# A minibinder against a plant leucine-rich repeat protein

The starting design was a 70-residue minibinder against a leucine-rich repeat-containing N-terminal plant-type domain-containing protein from Pentapetalae. All structures and outcomes here were computed, and none was measured experimentally.

Target sequence: MNLTGTIPPHLGNLSFLVRLEFGNNSFHGTLPQELSRLRRLTRVSFANNIFVGTIPSWFGSLSKLQRMRLNGNQFSGSIPTAIFNLSALQGIDLSQGRS

Starting design: EKTIRIEYDDDSGGGSRRIIMEENDDSEDPEESAKRLKMMVSMMEELIRREFGDESSEEAIKRIRAFIRD

This is the structural model for those sequences.
């Protein structure tokens, strides 16, 4: 039994979150821009789902991110330059994104 | 300072499916802390229900766990 579907935009209302992981499910669609409101996130994973579209540039606004995983999805296009400015990153996995 | 974590973890299908939401409980107001926890649990239940339908989700909702760590 898989957790399938889309990420609800109102998840962005939980602005106090520091960690958000959706590992190894069947979520699909795009990542909603409302998640840019989660400015306290230090760790985020969307690994091993069925997400599509480009990797969102708004990840660059999550300035406290230390760990980020997007591997195992169907993202396309280039990695946004804003992600390279995340100075707190200690671990990143973007494999399977296309550039 | 405490961390509060809500998680769903399902190993039964041969892979470890997981949803985790975590916050640092840094509010000085107990009512705000309770509100945050309610929002996290409510969101977890919504994610599960959106994927499984009402009847199927009831079993999955029983697997939601909460942890408090220092």
């Amino acid at each position: 039994m898989n957790l399938t579907g889309t990420i609800p935009p109102h998840l962005g209302n939980l602005s106090f979150l520091v960690r958000l992981e959706f590992g190894n499910n069947s979520f699909h669609g795009t990542l909603p821009q409302e998640l840019s409101r989660l400015r306290r996130l230090t760790r985020v994973s969307f690994a091993n789902n069925i997400f599509v579209g480009t990797i969102p540039s708004w990840f660059g606004s999550l300035s406290k991110l230390q760990r980020m995983r997007l591997n195992g999805n169907q993202f396309s296009g280039s990695i946004p330059t804003a992600i390279f400015n995340l100075s707190a990153l200690q671990g990143i996995d973007l494999s399977q994104g296309r550039s | 300072e405490k961390t509060i974590r809500i998680e769903y973890d399902d190993d039964s299908g041969g892979g470890s499916r997981r949803i985790i939401m975590e916050e640092n409980d840094d509010s000085e107001d107990p009512e705000e802390s309770a509100k945050r926890l309610k929002m996290m649990v409510s969101m977890m239940e919504e994610l599960i229900r959106r994927e499984f339908g009402d009847e199927s989700s009831e079993e999955a909702i029983k697997r939601i766990r909460a942890f408090i760590r220092d």

The binder's second strand paired with the target's backbone from Val18 to Gly23. Its first helix lay across the target's Leu3, Pro8, Leu11, Leu14 and Phe16, with hydrogen bonds to Thr4, Thr6 and His10. This design was the initial running best.

## 1. Ile19Lys/Arg36Ile/Arg50His

Binder Ile19 packed against target Leu3, Phe22 and Phe27, binder Arg36 against target Phe16, and binder Arg50 hydrogen-bonded to target Thr6. With these substitutions in place, predicted binding was far weaker than for the running best. No reliable pose emerged. Burying lysine's charge among hydrophobic side chains was a plausible cause, though not an isolated one.

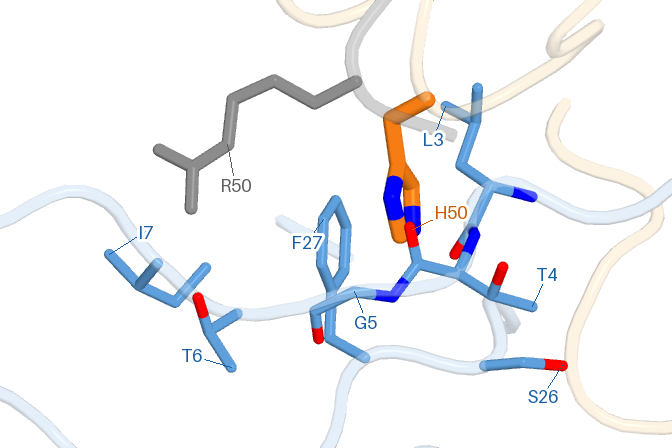
Arg50His overlaid on the earlier pose near target Thr4, Gly5 and Thr6, with the old side chain gray, the new one orange and target residues blue. Dashes in these pictures mark polar contacts in a single prediction; the text follows the consensus of the predictions, so the two can differ.

## 2. Tyr8Lys/Asp26Asn/Phe52Tyr

Binder Tyr8 rested on target Leu3, binder Asp26 formed a salt bridge with target Arg40, and binder Phe52 met target Met1. The predicted effect on binding was a large impairment. Tyr52 kept its contact, but Lys8 only grazed target Met1 and neutral Asn26 lost the bridge. Either loss could have been responsible.

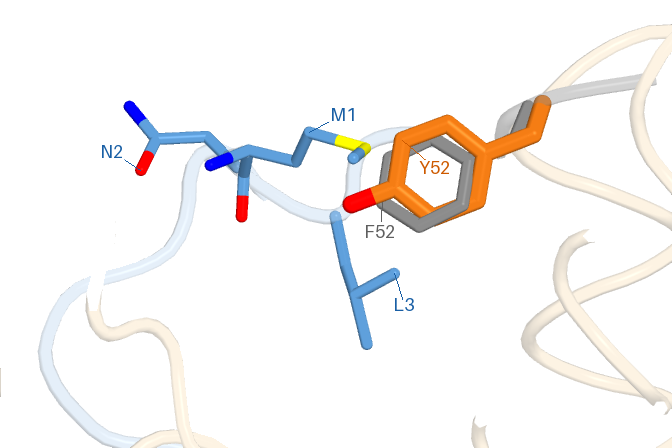
Phe52Tyr beside target Met1, Asn2 and Leu3.

## 3. Glu22Asp/Glu51His

Binder Glu22 paired with the backbone of target Val18 and Arg19 and formed a salt bridge with the latter. Binder Glu51 hydrogen-bonded to target Thr4. The substitutions strongly disfavored predicted binding. The variant had no dependable pose. Shorter aspartate may have reached the arginine poorly, and histidine may have failed to replace the bonds to threonine.

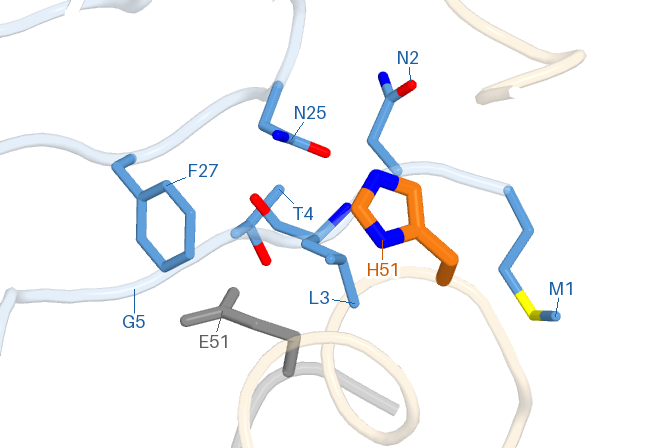
Glu51His overlaid on the earlier pose near target Leu3, Thr4 and Phe27.

## 4. Ile19Arg/Phe52Leu

Binder Ile19 sat against target Leu3, Phe22 and Phe27, and binder Phe52 against target Met1. When these substitutions went in, predicted affinity fell steeply. The complex could not be placed with confidence. As in variant 1, a positive charge at this hydrophobic position was the likely problem.

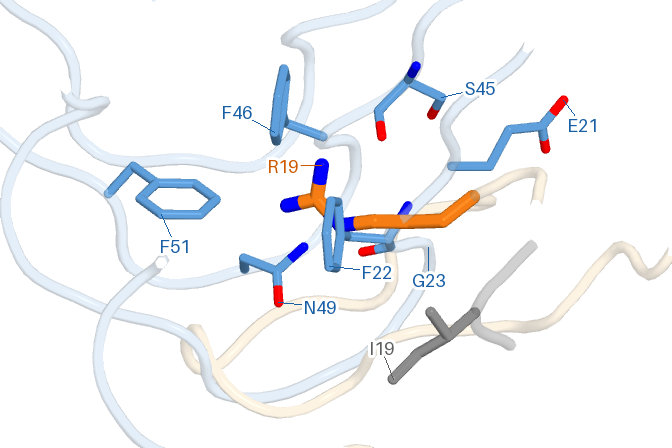
Ile19Arg overlaid on the earlier pose near target Glu21, Phe22 and Gly23.

## 5. Ile48Ser/Ala60Asn

Neither binder Ile48 nor Ala60, both helical, had a persistent target contact. With the pair substituted, predicted binding was about the same as for the running best, which was retained. Ser48 brushed target Leu3 and Asn60 stayed clear, consistent with both lying outside the main interface.

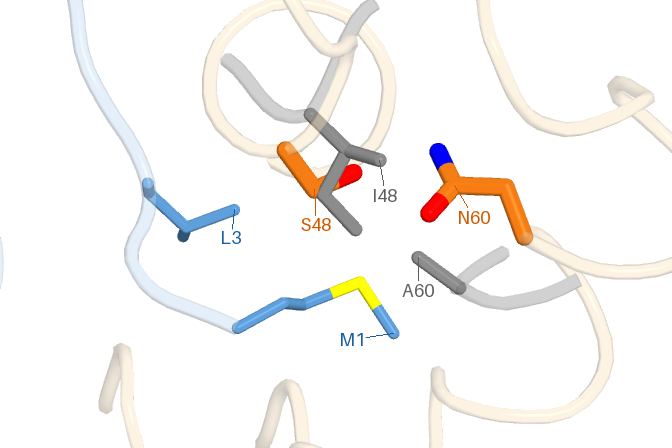
Ile48Ser/Ala60Asn with target Met1 and Leu3.

## 6. Arg18Thr/Glu46Arg/Ile48Val

Binder Arg18 made backbone hydrogen bonds with target Gly23 and Asn25, binder Glu46 bonded to target His10, and binder Ile48 had no lasting contact. The computed result was a severe impairment. Yet the hydrogen bonds survived, Arg46 also packed against target His10, and Val48 grazed target Leu3. The contacts did not explain the drop.

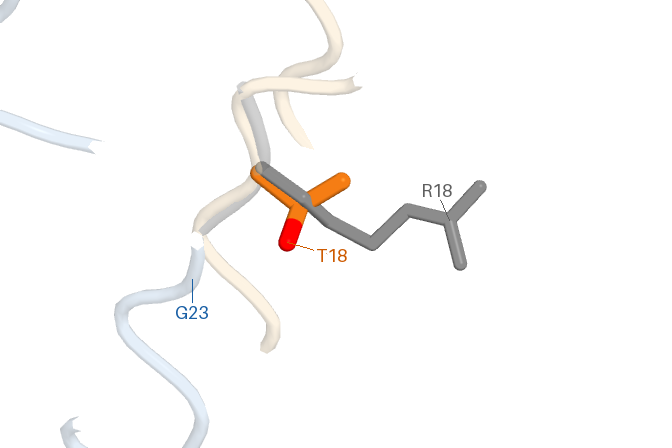
Arg18Thr beside target Gly23.

## 7. Phe52Tyr/Arg69Glu

Binder Phe52 lay on target Met1, while binder Arg69, in the third strand, made no regular contact. The substitutions had a neutral influence on predicted binding and were not kept. Tyr52 only skimmed target Leu3, and Glu69 remained uninvolved. Tyrosine thus seemed tolerable, pointing to the other substitutions as the trouble in variant 2.

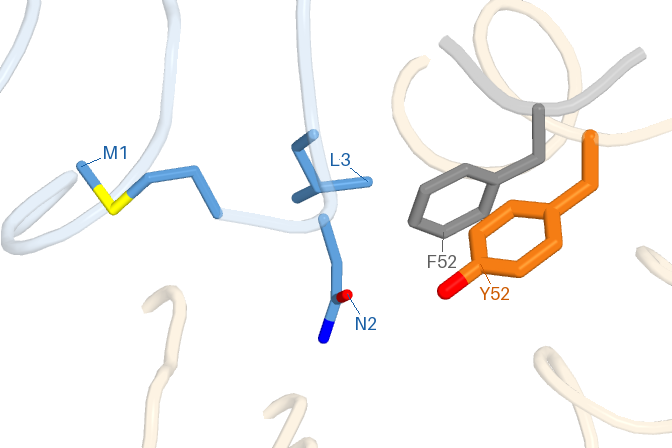
Phe52Tyr next to target Met1, Asn2 and Leu3.

## 8. Asn24Met/Glu46Arg

Binder Asn24 packed against target Val18, and binder Glu46 hydrogen-bonded to target His10. When both were replaced, predicted affinity held, and the running best stayed unchanged. Met24 lightly touched target Val18 and Arg40. Arg46 bonded to and packed against the histidine, which apparently accepted a partner of either charge. This shifted suspicion in variant 6 toward Arg18Thr or Ile48Val.

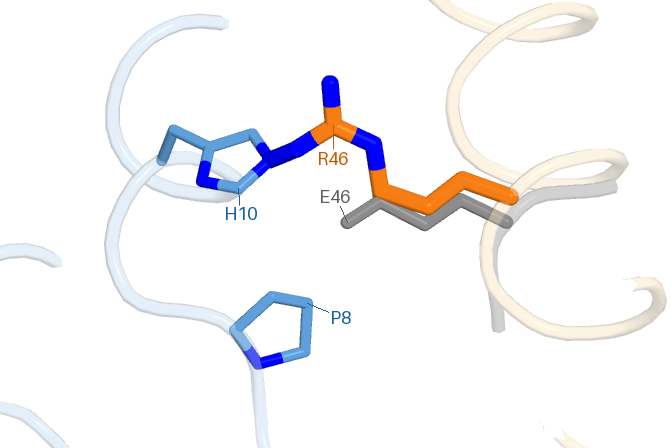
Glu46Arg beside target Pro8 and His10.

## 9. Arg17Leu/Met40Leu

Binder loop residue Arg17 grazed target Gly23, Asn24 and Asn25, and binder Met40 packed against target Phe16 and Leu17. With leucine at both positions, predicted binding was much weaker than for the running best. No convincing pose was found. Leucine may have suited the polar loop poorly, or its branch may not have fitted where flexible methionine did.

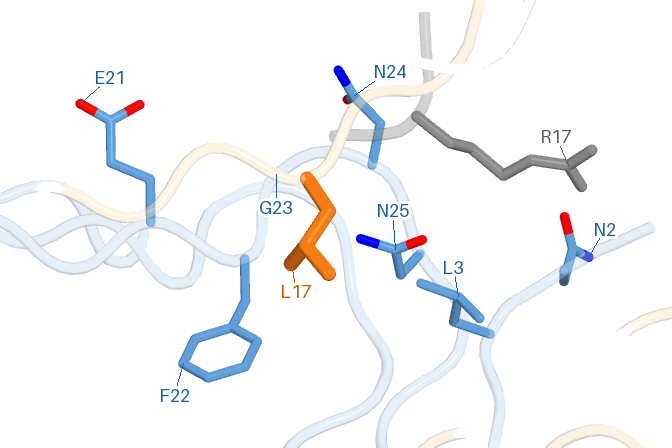
Arg17Leu overlaid on the earlier pose near target Gly23, Asn24 and Asn25.

## 10. Glu22Arg/Leu47Met

Binder Glu22 held the salt bridge to target Arg19, and binder Leu47 packed against target Pro8 and Phe22. The prediction was a major impairment. The pose became uncertain. Charge reversal would turn attraction to the target's arginine into repulsion, a likelier cause than the milder methionine substitution.

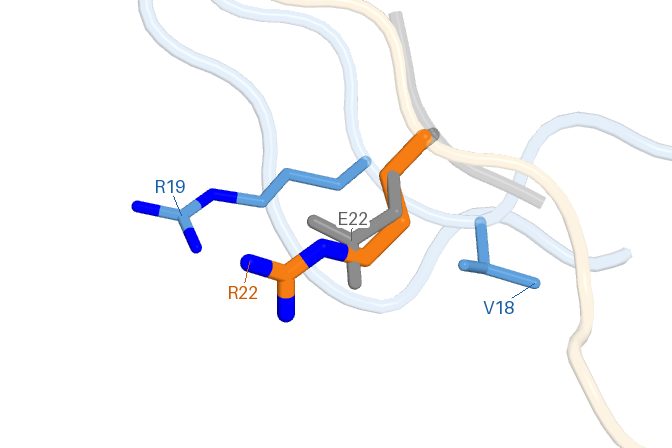
Glu22Arg with target Val18 and Arg19.

## 11. Arg36Tyr/Phe52Val

Binder Arg36 lay on target Phe16, near the like charge of target Arg40, and binder Phe52 touched target Met1. These substitutions heavily disfavored modelled binding. Tyr36 kept the packing and binder Met21 gained target Leu20, but Val52 lost its contact. Valine was perhaps too short, although removing the arginine may also have mattered.

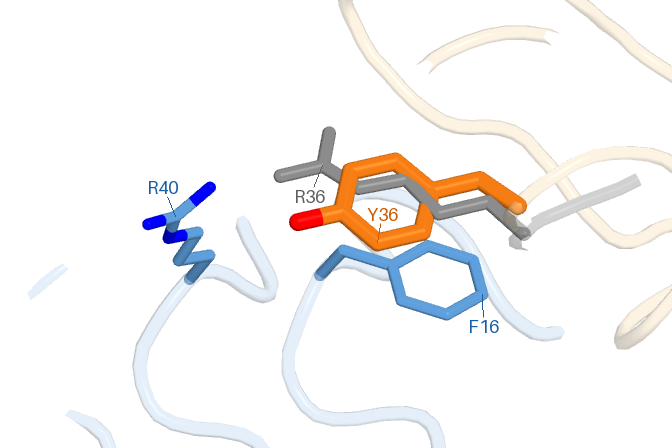
Arg36Tyr beside target Phe16 and Arg40.

## 12. Glu22Arg/Arg50Ile/Glu51Asp

Binder Glu22, Arg50 and Glu51 made polar contacts with target Arg19, Thr6 and Thr4, respectively. When all were replaced, expected affinity dropped sharply. No trustworthy pose remained. Besides the charge reversal, isoleucine's side chain could not hydrogen-bond and aspartate had less reach, so several losses may have combined.

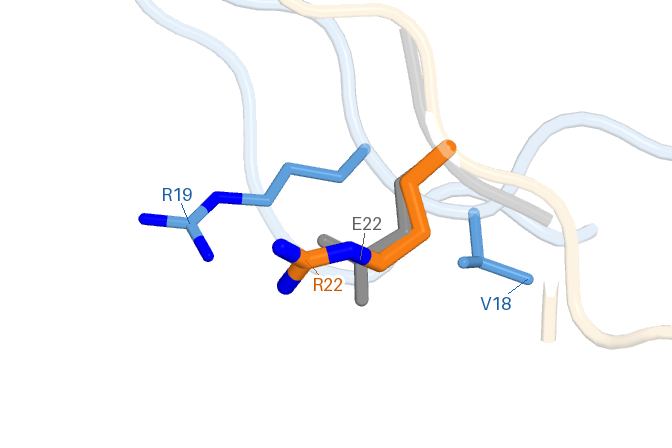
Glu22Arg next to target Val18 and Arg19.

## 13. Arg5Ala/Ile20Pro/Glu22Gln

Binder Arg5 sat near the like charge of target Arg19, the salt-bridge partner of binder Glu22. Binder Ile20 paired with the backbone of target Glu21. With these substitutions in place, predicted binding was far weaker than for the running best. The variant lacked a reliable pose. Proline has no backbone NH and probably disrupted strand pairing, while glutamine removed the bridging charge.

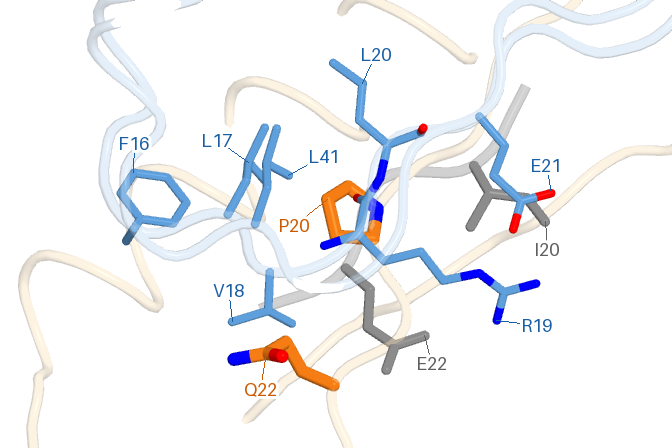
Glu22Gln/Ile20Pro overlaid on the earlier pose along target Val18, Arg19, Leu20 and Glu21.

## 14. Arg17Thr/Glu22Trp

Binder Arg17 skimmed the target loop from Gly23 to Asn25, and binder Glu22 lay against target Val18 and Arg19. The predicted outcome was a large impairment. The binder could not be confidently positioned. Tryptophan offered bulk but no negative charge, a plausible cause, though Thr17 could not be excluded.

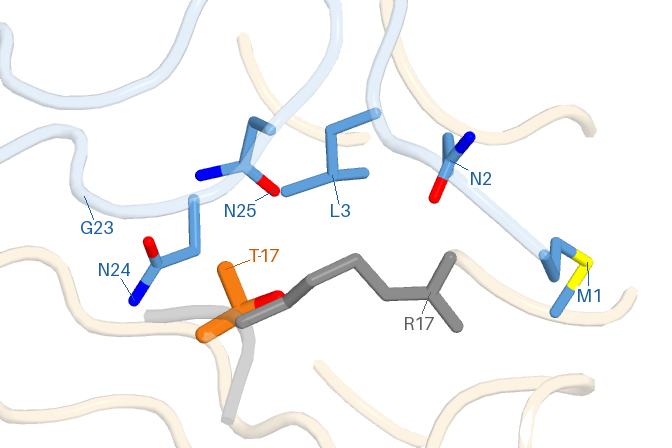
Arg17Thr overlaid on the earlier pose near target Gly23, Asn24 and Asn25.

## 15. Met21Ile/Glu22Gln/Leu47Ile

Binder Met21 touched target Leu17, binder Glu22 bridged to target Arg19, and binder Leu47 met target Pro8 and Phe22. The set strongly disfavored predicted binding. Again no dependable pose appeared. Glutamine matches glutamate in size, suggesting that charge mattered, but the beta-branched isoleucines could also have disturbed packing.

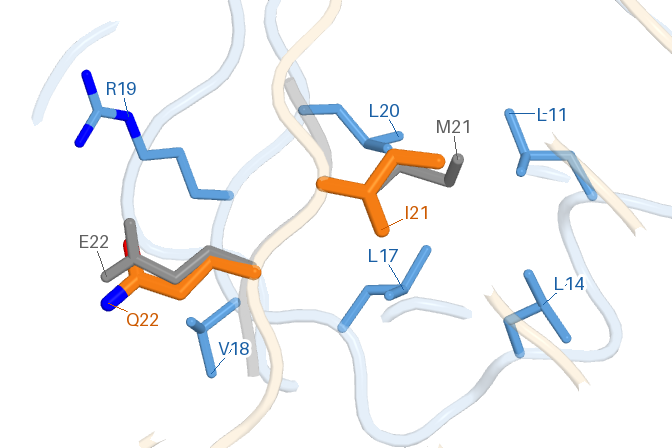
Glu22Gln/Met21Ile with target Leu17, Val18, Arg19 and Leu20.

## 16. Glu22Leu/Met43Leu/Arg69Lys

Binder Glu22 paired with target Val18 and Arg19, binder Met43 packed against target Pro8, His10, Leu11 and Leu14, and binder Arg69 had no steady partner. When these substitutions went in, predicted affinity fell a long way.

Leu22 now faced target Leu17 and Phe22, and binder Met21 paired with the backbone of target Glu21. Leu43 kept only target Leu11 and Leu14, and Lys69 stayed clear. The strand appeared to have slipped register, suggesting that glutamate had helped align it.

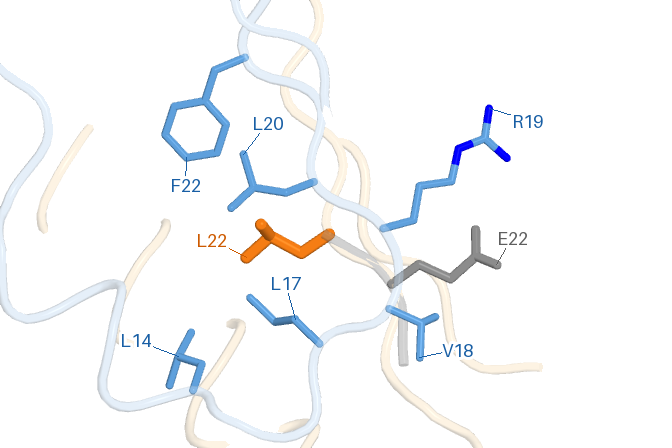
Glu22Leu with target Leu17, Val18, Arg19 and Phe22.

## 17. Glu23Phe/Phe52Tyr

Binder Glu23, in the pairing strand, packed against target Phe16, and binder Phe52 against target Met1. With both substitutions in place, predicted binding was stronger than for the running best, and this variant replaced it.

Both new residues kept those partners, and binder Met21 gained target Leu20. An aromatic ring probably suited the target's phenylalanine better than a carboxylate had. Phe52Tyr was part of a neutral pair in variant 7, making Phe23 the likelier contributor, though it was never tested alone.

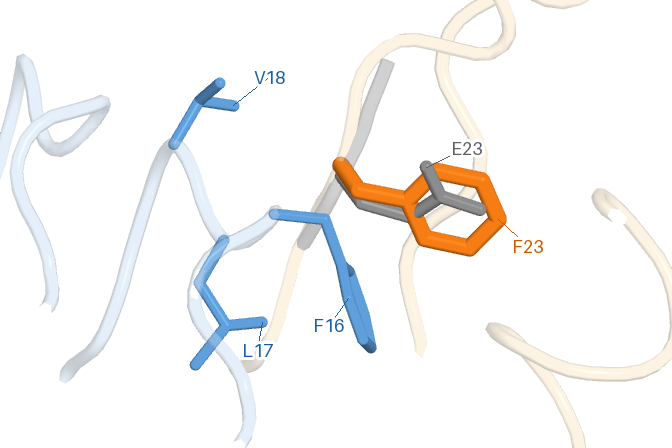
Glu23Phe beside target Phe16, Leu17 and Val18.

## 18. Ile19Met/Asn24Leu/Met43Ile

In the new running best, binder Ile19 touched target Leu3 and Phe22, binder Asn24 touched target Val18, and binder Met43 touched target His10, Leu11 and Leu14. The prediction was an improvement, and all three substitutions were carried forward.

Each kept its partners, while binder Met21 gained target Leu17 and Phe22. Methionine preserved the hydrophobic character that lysine and arginine had lacked at position 19, and leucine plausibly matched the target's valine better than asparagine. Better overall packing was a reasonable inference, but individual contributions were unresolved.

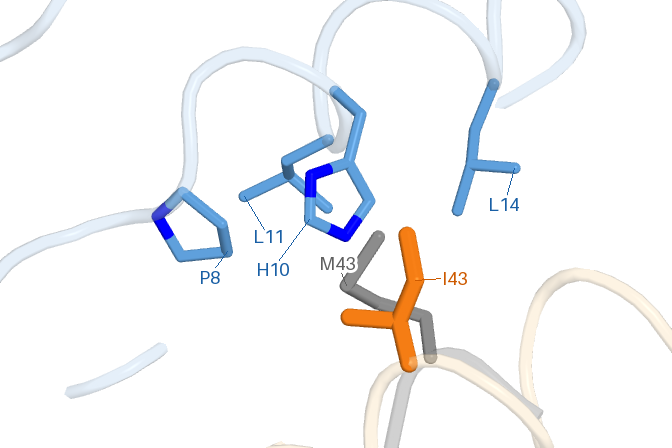
Met43Ile with target Pro8, His10, Leu11 and Leu14.

## The overall best design

Variant 18 was the overall best, carrying Ile19Met/Glu23Phe/Asn24Leu/Met43Ile/Phe52Tyr. Its predicted binding was far better than that of the starting design, with a confidently modelled interface.

Final design: EKTIRIEYDDDSGGGSRRMIMEFLDDSEDPEESAKRLKMMVSIMEELIRREYGDESSEEAIKRIRAFIRD

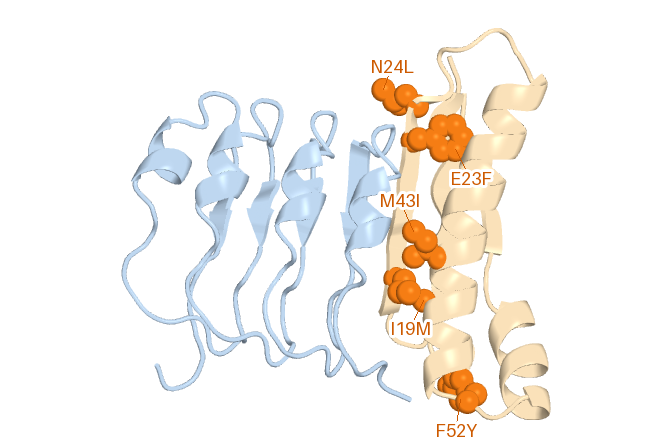
The final complex, with the target pale blue, the binder pale orange and side chains that differ from the start as orange spheres.

## What this target wants from a binder

The predictions favored a strand paired with target Val18 to Glu21 through binder Ile20 and Glu22, with the latter bridging to target Arg19. Every variant that replaced Glu22 fared far worse, although each also carried other substitutions.

Around that strand, they favored hydrophobic side chains. In the best design, binder Met19, Met21 and Leu47 gathered around target Phe22, and binder Phe23, Met39 and Met40 covered target Phe16. Binder Leu24 met target Val18, and binder Ile43 met target Leu11 and Leu14. At the edges, the favored designs kept binder aromatics at 8 and 52, Asp26 opposite target Arg40, and Arg50 and Glu51 bonding to the target's Thr4 to Thr6 loop. Binder positions 46, 48, 60 and 69 each tolerated at least one substitution.

The predictions argued against positive charge at binder position 19, proline in the pairing strand and loss of the glutamate at 22. More tentatively, they argued against replacing the binder's arginines at 17, 18 and 36 or shrinking its aromatic side chain at 52.